The target is a putative transcriptional regulator from Staphylococcaceae. Its binding site combines helices with loops, forming a largely hydrophobic surface with a few charged and polar side chains.

Here is the target sequence: MLENDYAKLLIKKRRSLNMTQSEVAIKVGISRTYYTDIENGRSFPSGRTMLKINEVLPIFFIINDANRDYKEA

And here is the starting design, an 85-residue minibinder: MSSLERFYPQIRIVVGYLNKLATKPEYRRLVDELAAIVAEGRESAIDRAEAALRKLLEALKNDPNMKLAYAMTDVGLEYIKRRRQ

Folding the sequences together gives this model.
């Protein structure tokens, strides 16, 4: 089931990229504790956080944040 | 209209995931409503798309089996918020 697999997909993708939980958390911009809770299935991210995680650990085919380009310009 | 194209492809992808995740009849009905709005592709439909997403978000809020669907709905709302700002 896709719902039960998100934490496992994160672990698998993170290890495939040879990254630690701390490295992911730093790149995403969240605390290590919060990232670890997500990876263990104890918390679930908001849509905003899931987008940020997906940029660091690409699991879903989600179009990159086009609004970021407009806002930064 | 490139901005409108980028917005609706993002929401259309979200709808695609929601079709797989929202298994109860109530959620499926709400996803179908959102999908129809998104398929119109009109700028005037943005407010209706937001309302449909918020309705779905509220329906999913307390369902422990729908956490990914909830987050994906919230991704849709995030895209709308960024488009308006």
């Amino acid at each position: 089931m896709l719902e039960n697999d998100y934490a496992k997909l994160l672990i698998k993708k993170r290890r495939s990229l040879n990254m630690t939980q701390s490295e992911v958390a730093i790149k995403v911009g969240i605390s290590r504790t919060y990232y670890t809770d997500i990876e263990n299935g104890r918390s679930f991210p908001s849509g905003r956080t899931m987008l940020k995680i997906n940029e660091v650990l690409p699991i879903f085919f989600i179009i990159n944040d086009a609004n970021r380009d407009y806002k930064e310009a | 209209m490139s901005s409108l194209e980028r917005f609706y492809p993002q929401i259309r992808i979200v709808v695609g995931y929601l079709n797989k995740l929202a298994t109860k009849p109530e959620y499926r009905r709400l996803v179908d409503e959102l999908a129809a709005i998104v398929a119109e592709g009109r700028e005037s439909a943005i407010d209706r798309a937001e309302a449909a997403l918020r309705k779905l978000l509220e329906a999913l809020k307390n369902d422990p089996n729908m956490k990914l669907a909830y987050a994906m709905t919230d991704v849709g709302l995030e895209y709308i918020k960024r488009r308006r700002q």

Every structure and outcome that follows is a prediction, with no measured affinity behind it.

The binder starts out with two helices on the site. From helix 1, Q10 and I13 rest against target I63, Y17 meets target F60 and F61, and L21 reaches target L2. Helix 4 runs across target F44, G47, M50 and L51 to the loop holding I62, I63 and D65. We compare each variant with the running best.

We begin in helix 4 with D74E, which ranks better than the start. The aspartate lies against target G47 and hydrogen bonds to its backbone; the glutamate keeps the bond but not the packing. Nearby, binder E78 leaves target R48 and binder K81 approaches it, hardly an obvious benefit. Perhaps the longer side chain reaches the backbone more comfortably. D74E is carried forward.

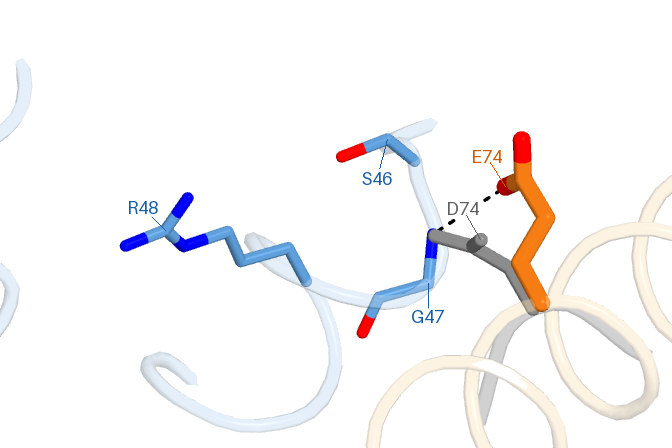
D74E beside target S46, G47 and R48, with the old side chain in gray, the new one in orange and the target residues in blue. Throughout, dashed lines are the polar contacts of just the one model drawn; the text goes by what most predictions agree on, which may be fewer bonds.

In helix 1, Y17I is predicted to impair binding severely. The tyrosine lays its ring against target F60 and hydrogen bonds to the backbone of F61. With isoleucine, the binder cannot be placed reliably, plausibly because a short aliphatic side chain offers neither the ring nor the hydroxyl.

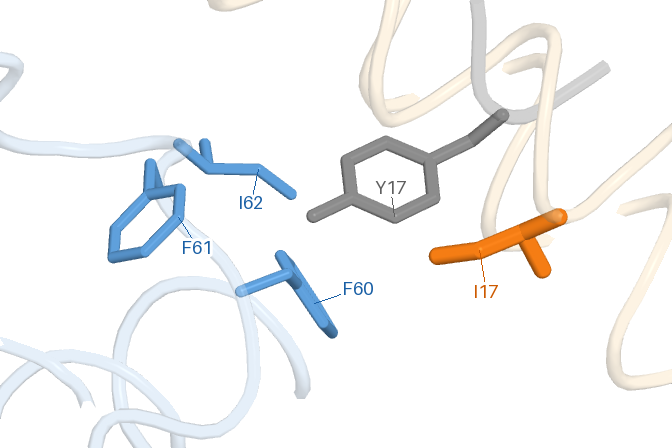
Y17I with target F60, F61 and I62.

The next variant pairs Q10F with M72Q and scores far below the running best. Binder Q10 normally touches target I63, while M72 sits among target M50, F60 and I62. A polar amide may suit that greasy spot poorly, but there is no trustworthy model of the new complex, and this variant cannot separate the two mutations.

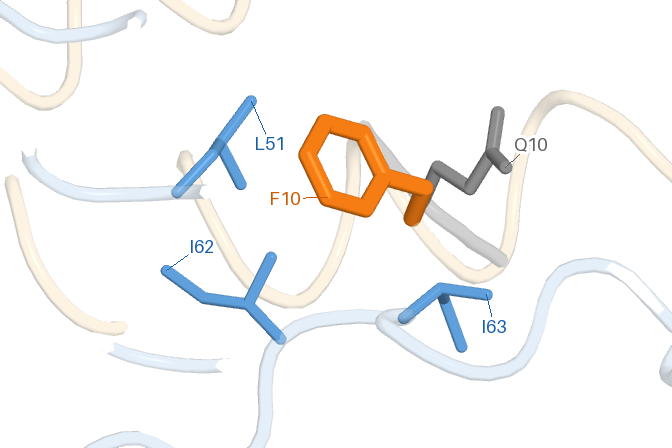
Q10F, laid onto the earlier design's pose, with target L51, I62 and I63.

Q10I, tried alone, also ranks far worse. You might expect isoleucine to be a good partner for target I63, which the glutamine touches, yet no dependable binding arrangement emerges. The old contact does not explain that result.

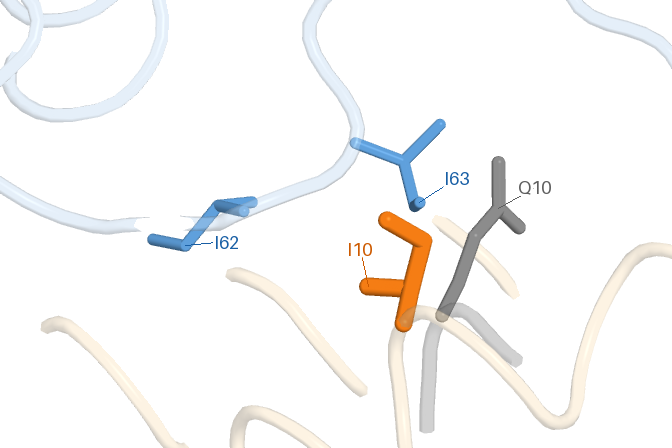
Q10I, overlaid on the earlier design's pose, near target I62 and I63.

Back in helix 4, V75S is computed to be strongly unfavorable. The valine fits against target G47 and L51, where glycine's lack of a side chain allows a close approach. With serine the binder's placement becomes uncertain, probably because a smaller, polar group covers that surface poorly.

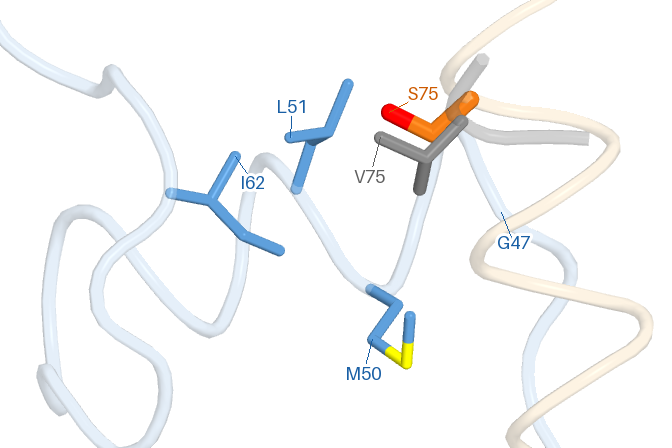
V75S, placed on the earlier design's pose, among target G47, M50, L51 and I62.

With M1Y, at the binder's N terminus, predicted affinity increases greatly. Neither methionine nor tyrosine holds a lasting contact with the target from this loop. The differences lie elsewhere: binder R82 gains a hydrogen bond to target N64, binder Q10 and I13 come away from target I63, and binder Y79 leaves target I62. The effect may be indirect, and the contacts do not tell us how it arises. M1Y joins D74E in the running best.

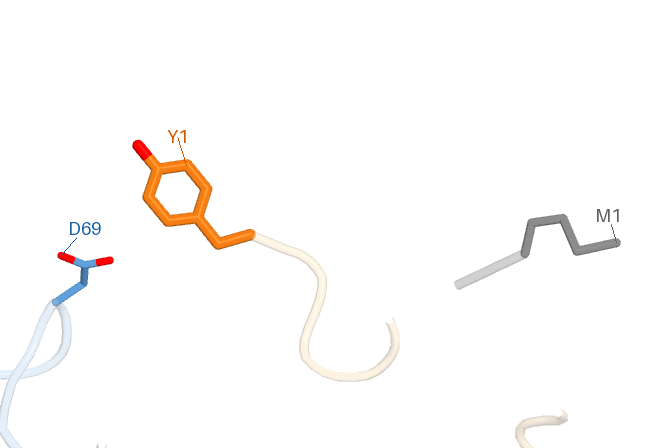
M1Y and target D69, with the old binder laid onto the new pose.

On that background, Q10E ranks far worse. In the running best, Q10 now hydrogen bonds to target D65. Glutamate gives up that bond and leans on target I63, as does binder I13. Binder V75 also loses its contact with target I62, and binder R82 its bond to target N64. A likely reason is that an amide can donate a hydrogen bond to aspartate, whereas a carboxylate repels it.

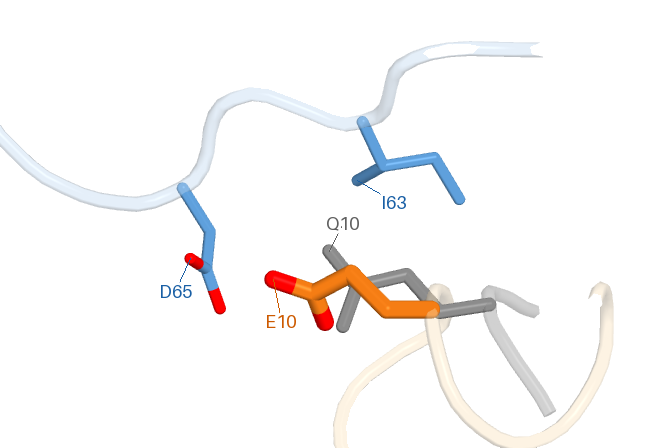
Q10E with target I63 and D65.

Predicted affinity decreases sharply with K67L, in helix 4. The lysine lies along target F44. Leucine keeps that contact and adds target E3, and binder Q10 returns to target I63, but again V75 parts from target I62 and R82 from target N64. A flexible, positively charged side chain may simply suit a spot near a glutamate better than a hydrocarbon does.

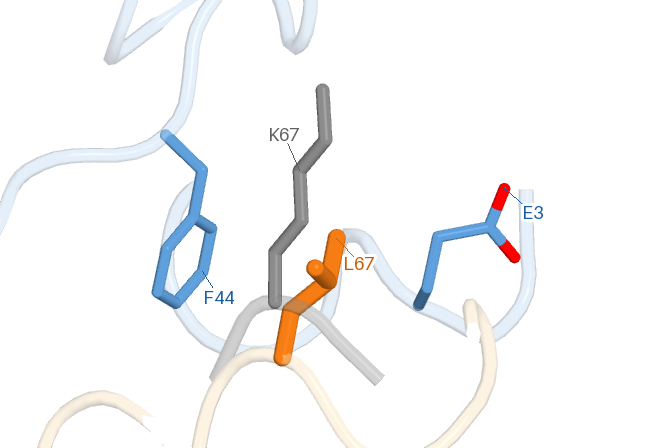
K67L beside target E3 and F44.

Q10K scores far below the running best. Lysine looks like a natural partner for target D65, but it loses the glutamine's hydrogen bond and finds no stable replacement. The whole binder shifts: its Y17 leaves the backbone of target F61 for M50, L51 and N54, while its I13 and L68 lose target F61 and F60, respectively. Since hydrophobic, acidic and basic replacements all fare poorly, position 10 seems to prefer the neutral amide.

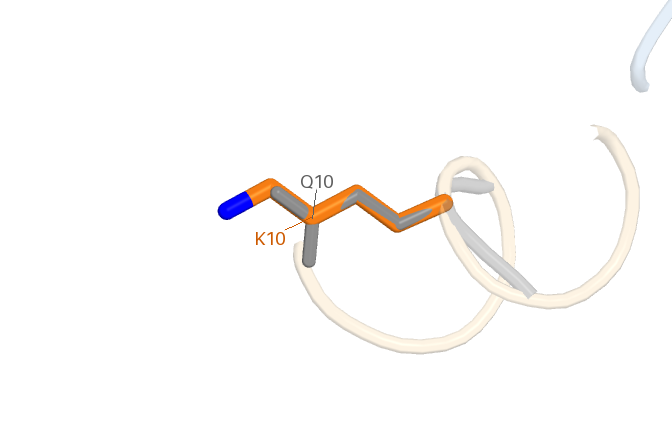
Q10K, with the old binder laid onto the new pose and no target residue close enough to draw.

Y17I comes up again, now with M1Y present, and is computed to be highly unfavorable. Here the tyrosine touches target F60 and I62 as well as bonding to the F61 backbone. Isoleucine ends up against target I63 and N64 in a displaced binder. Binder I13 and V75 take over target F60 from L68, and binder Y79 loses its hydrogen bond to the backbone of target I63. This suggests that Y17 helps hold the interface in register.

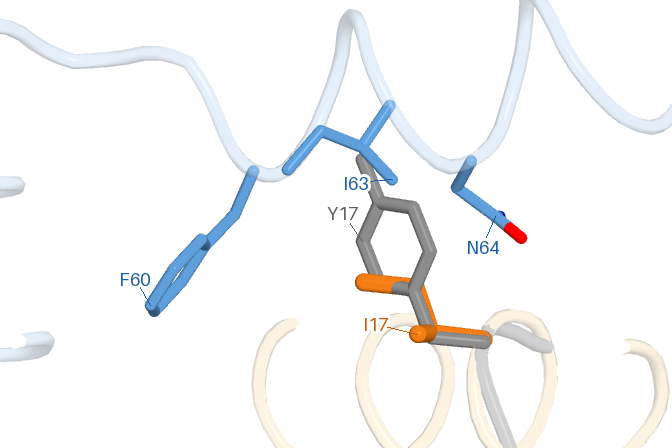
Y17I with target F60, I63 and N64, the old binder overlaid on the new pose.

At the same position, Y17W ranks far worse as well. Tryptophan contacts target L9 instead of the stretch from F60 to I62, and the backbone hydrogen bond disappears. So do the links from V75 to target I62 and from R82 to target N64. An aromatic ring is apparently not enough; the size of tyrosine and the position of its hydroxyl probably both matter.

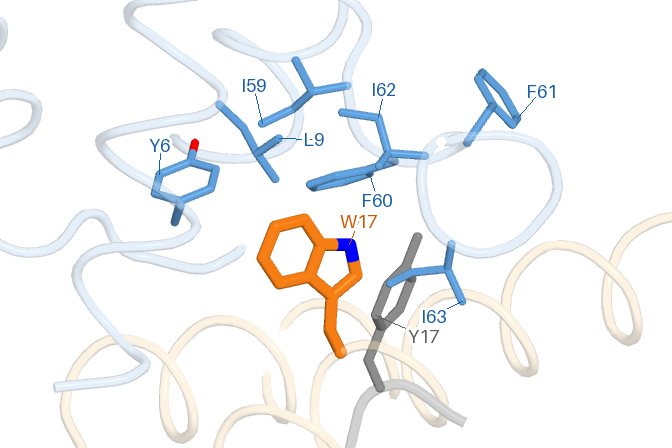
Y17W with target Y6, L9 and I59 through I63.

Together, L21A and A71G are predicted to impair binding greatly. In helix 1, alanine no longer reaches target L2. In helix 4, A71 nestles against target F44 and M50, whereas glycine only grazes G47 and M50. The binder moves, its Y17 loses the backbone bond, and its L68 trades target M50 and F60 for Y6. Both mutations remove hydrophobic surface, and glycine also tends to loosen helices, so either could be responsible.

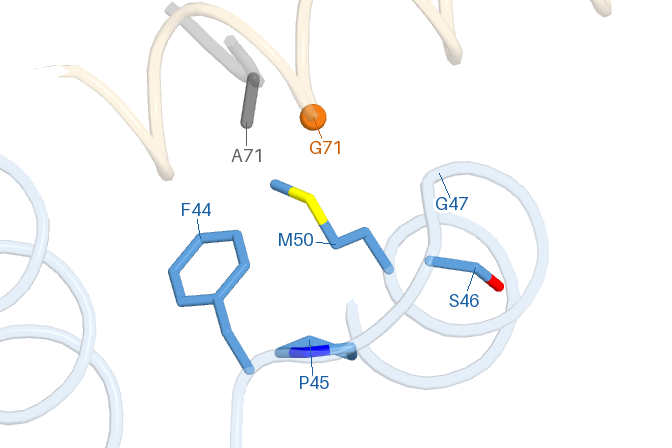
A71G with target F44, P45, S46, G47 and M50.

Another pair, P64A and R83Y, scores above the running best. Binder position 64 is in a loop and position 83 in helix 4, and neither engages the target consistently, before or after. The contacts offer no explanation, and we cannot credit either mutation alone. Both are carried forward with D74E and M1Y.

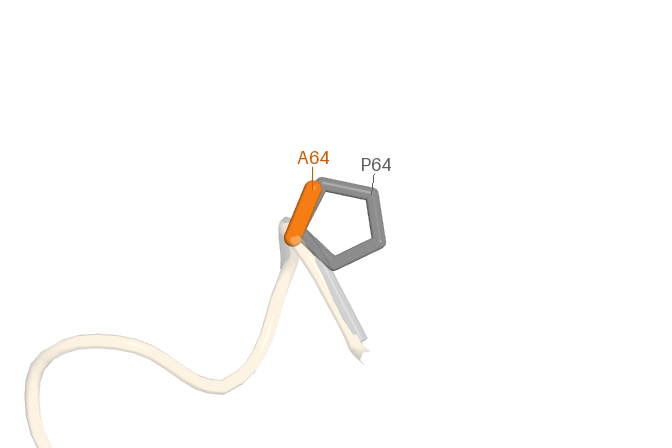
P64A, with no target residue near enough to be drawn.

M72F leaves the ranking essentially unchanged. From helix 4, the methionine touches target M50 and F60. Phenylalanine keeps both and adds I62, but binder Y17 and V75 lose that same residue, and binder A71 loses target F44. The ring seems to redistribute hydrophobic packing without a net gain, and the running best keeps methionine.

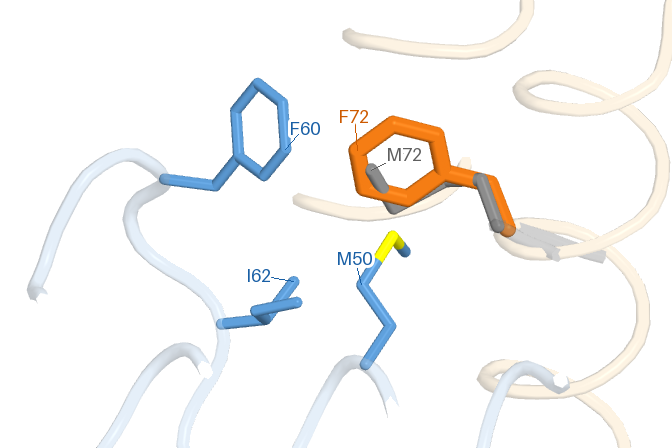
M72F among target M50, F60 and I62.

Farther along that helix, K81Q is computed to be about neutral. The lysine sits near target R48, positive beside positive, while glutamine only brushes it. Removing a repulsion sounds useful, but it may cost little to begin with, since flexible charges can be screened by water. K81 stays.

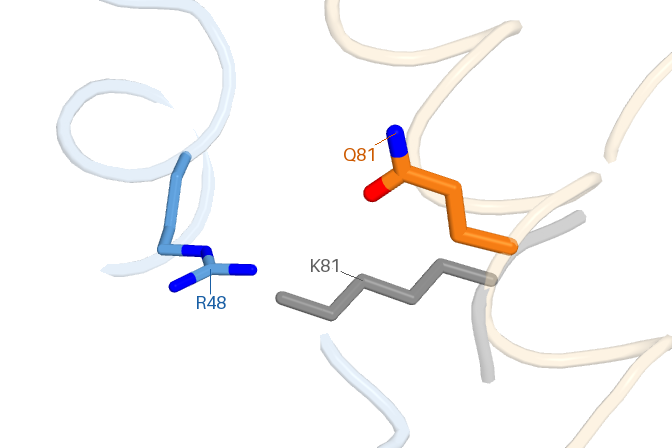
K81Q next to target R48.

With K67Y, predicted affinity decreases steeply. Tyrosine could in principle stack on target F44, which the lysine touches, but the variant yields no reliable complex to inspect. Taken with K67L, this suggests that a bulkier, uncharged side chain is a poor substitute for the slender lysine.

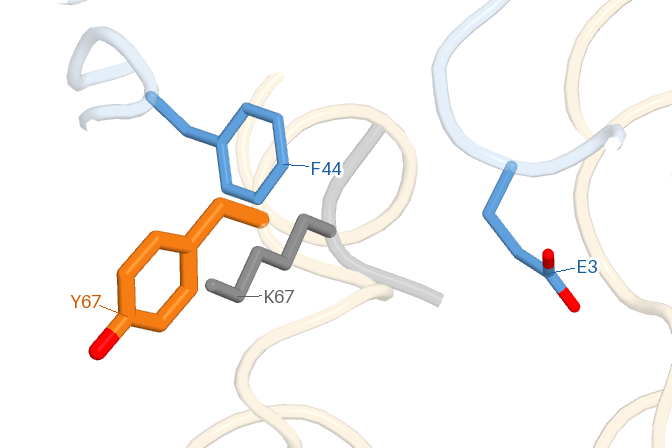
K67Y with target E3 and F44.

Combining R6L with E78Q gives a variant that ranks far worse. In helix 1, R6 makes a glancing contact with target D65 that leucine does not maintain. In helix 4, E78 lies against target R48, whereas glutamine turns to L51. Binder A71 and V75 also lose target F44 and I62, respectively. Each mutation removes a charge near an opposite charge on the target, which may explain the loss, though we cannot divide it between them.

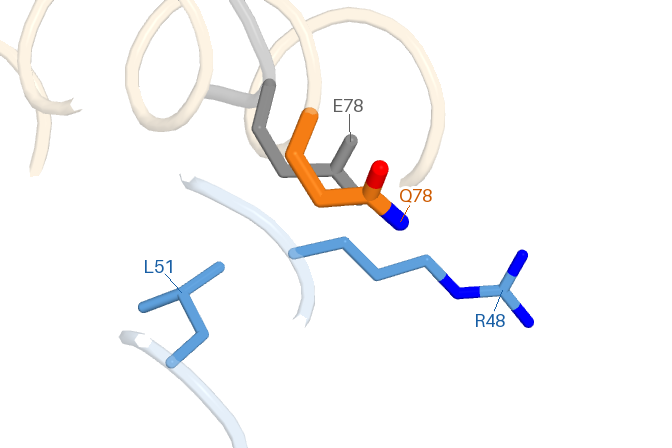
E78Q with target R48 and L51.

The best design overall therefore carries M1Y, P64A, D74E and R83Y, and it ranks far better than the start, with a confidently predicted interface.

Its sequence is: YSSLERFYPQIRIVVGYLNKLATKPEYRRLVDELAAIVAEGRESAIDRAEAALRKLLEALKNDANMKLAYAMTEVGLEYIKRYRQ

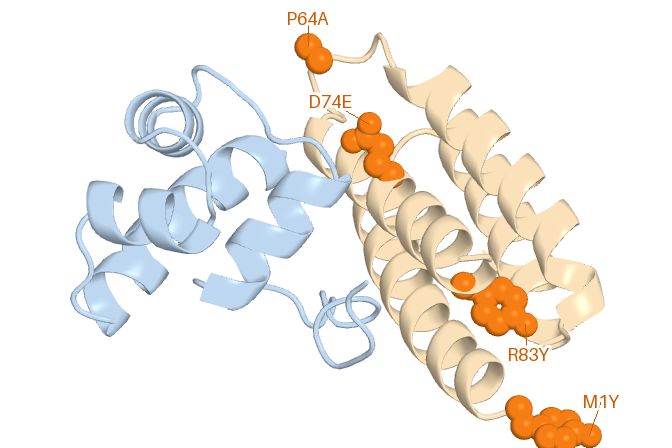
The final complex, with the target in pale blue, the binder in pale orange and the side chains that differ from the start as orange spheres.

So what does this target want from a binder? The predictions favor a hydrophobic face on helix 4, made of L68, A71, M72 and V75, covering target F44, G47, M50, L51, F60 and I62. Position 72 accepts methionine or phenylalanine. From helix 1, I13 and L21 extend the packing to target F61 and L2, and tyrosine is strongly preferred at 17, where it combines packing with a hydrogen bond to the target's F61 backbone.

Around that core, the favored design places polar groups precisely: Q10 bonds to target D65, E74 and Y79 to the target backbone at G47 and I63, and R82 to target N64. It keeps lysine at 67 beside target F44 and glutamate at 78 beside target R48. The predictions also favor M1Y and the P64A and R83Y pair, for reasons that direct contacts do not reveal.

They argue against replacing binder Q10 or Y17, putting leucine or tyrosine at 67, making 75 small and polar, shrinking 21 and 71 together, or neutralizing 6 and 78 together. Throughout, a promising new contact has to be weighed against what the rest of the modelled interface gives up.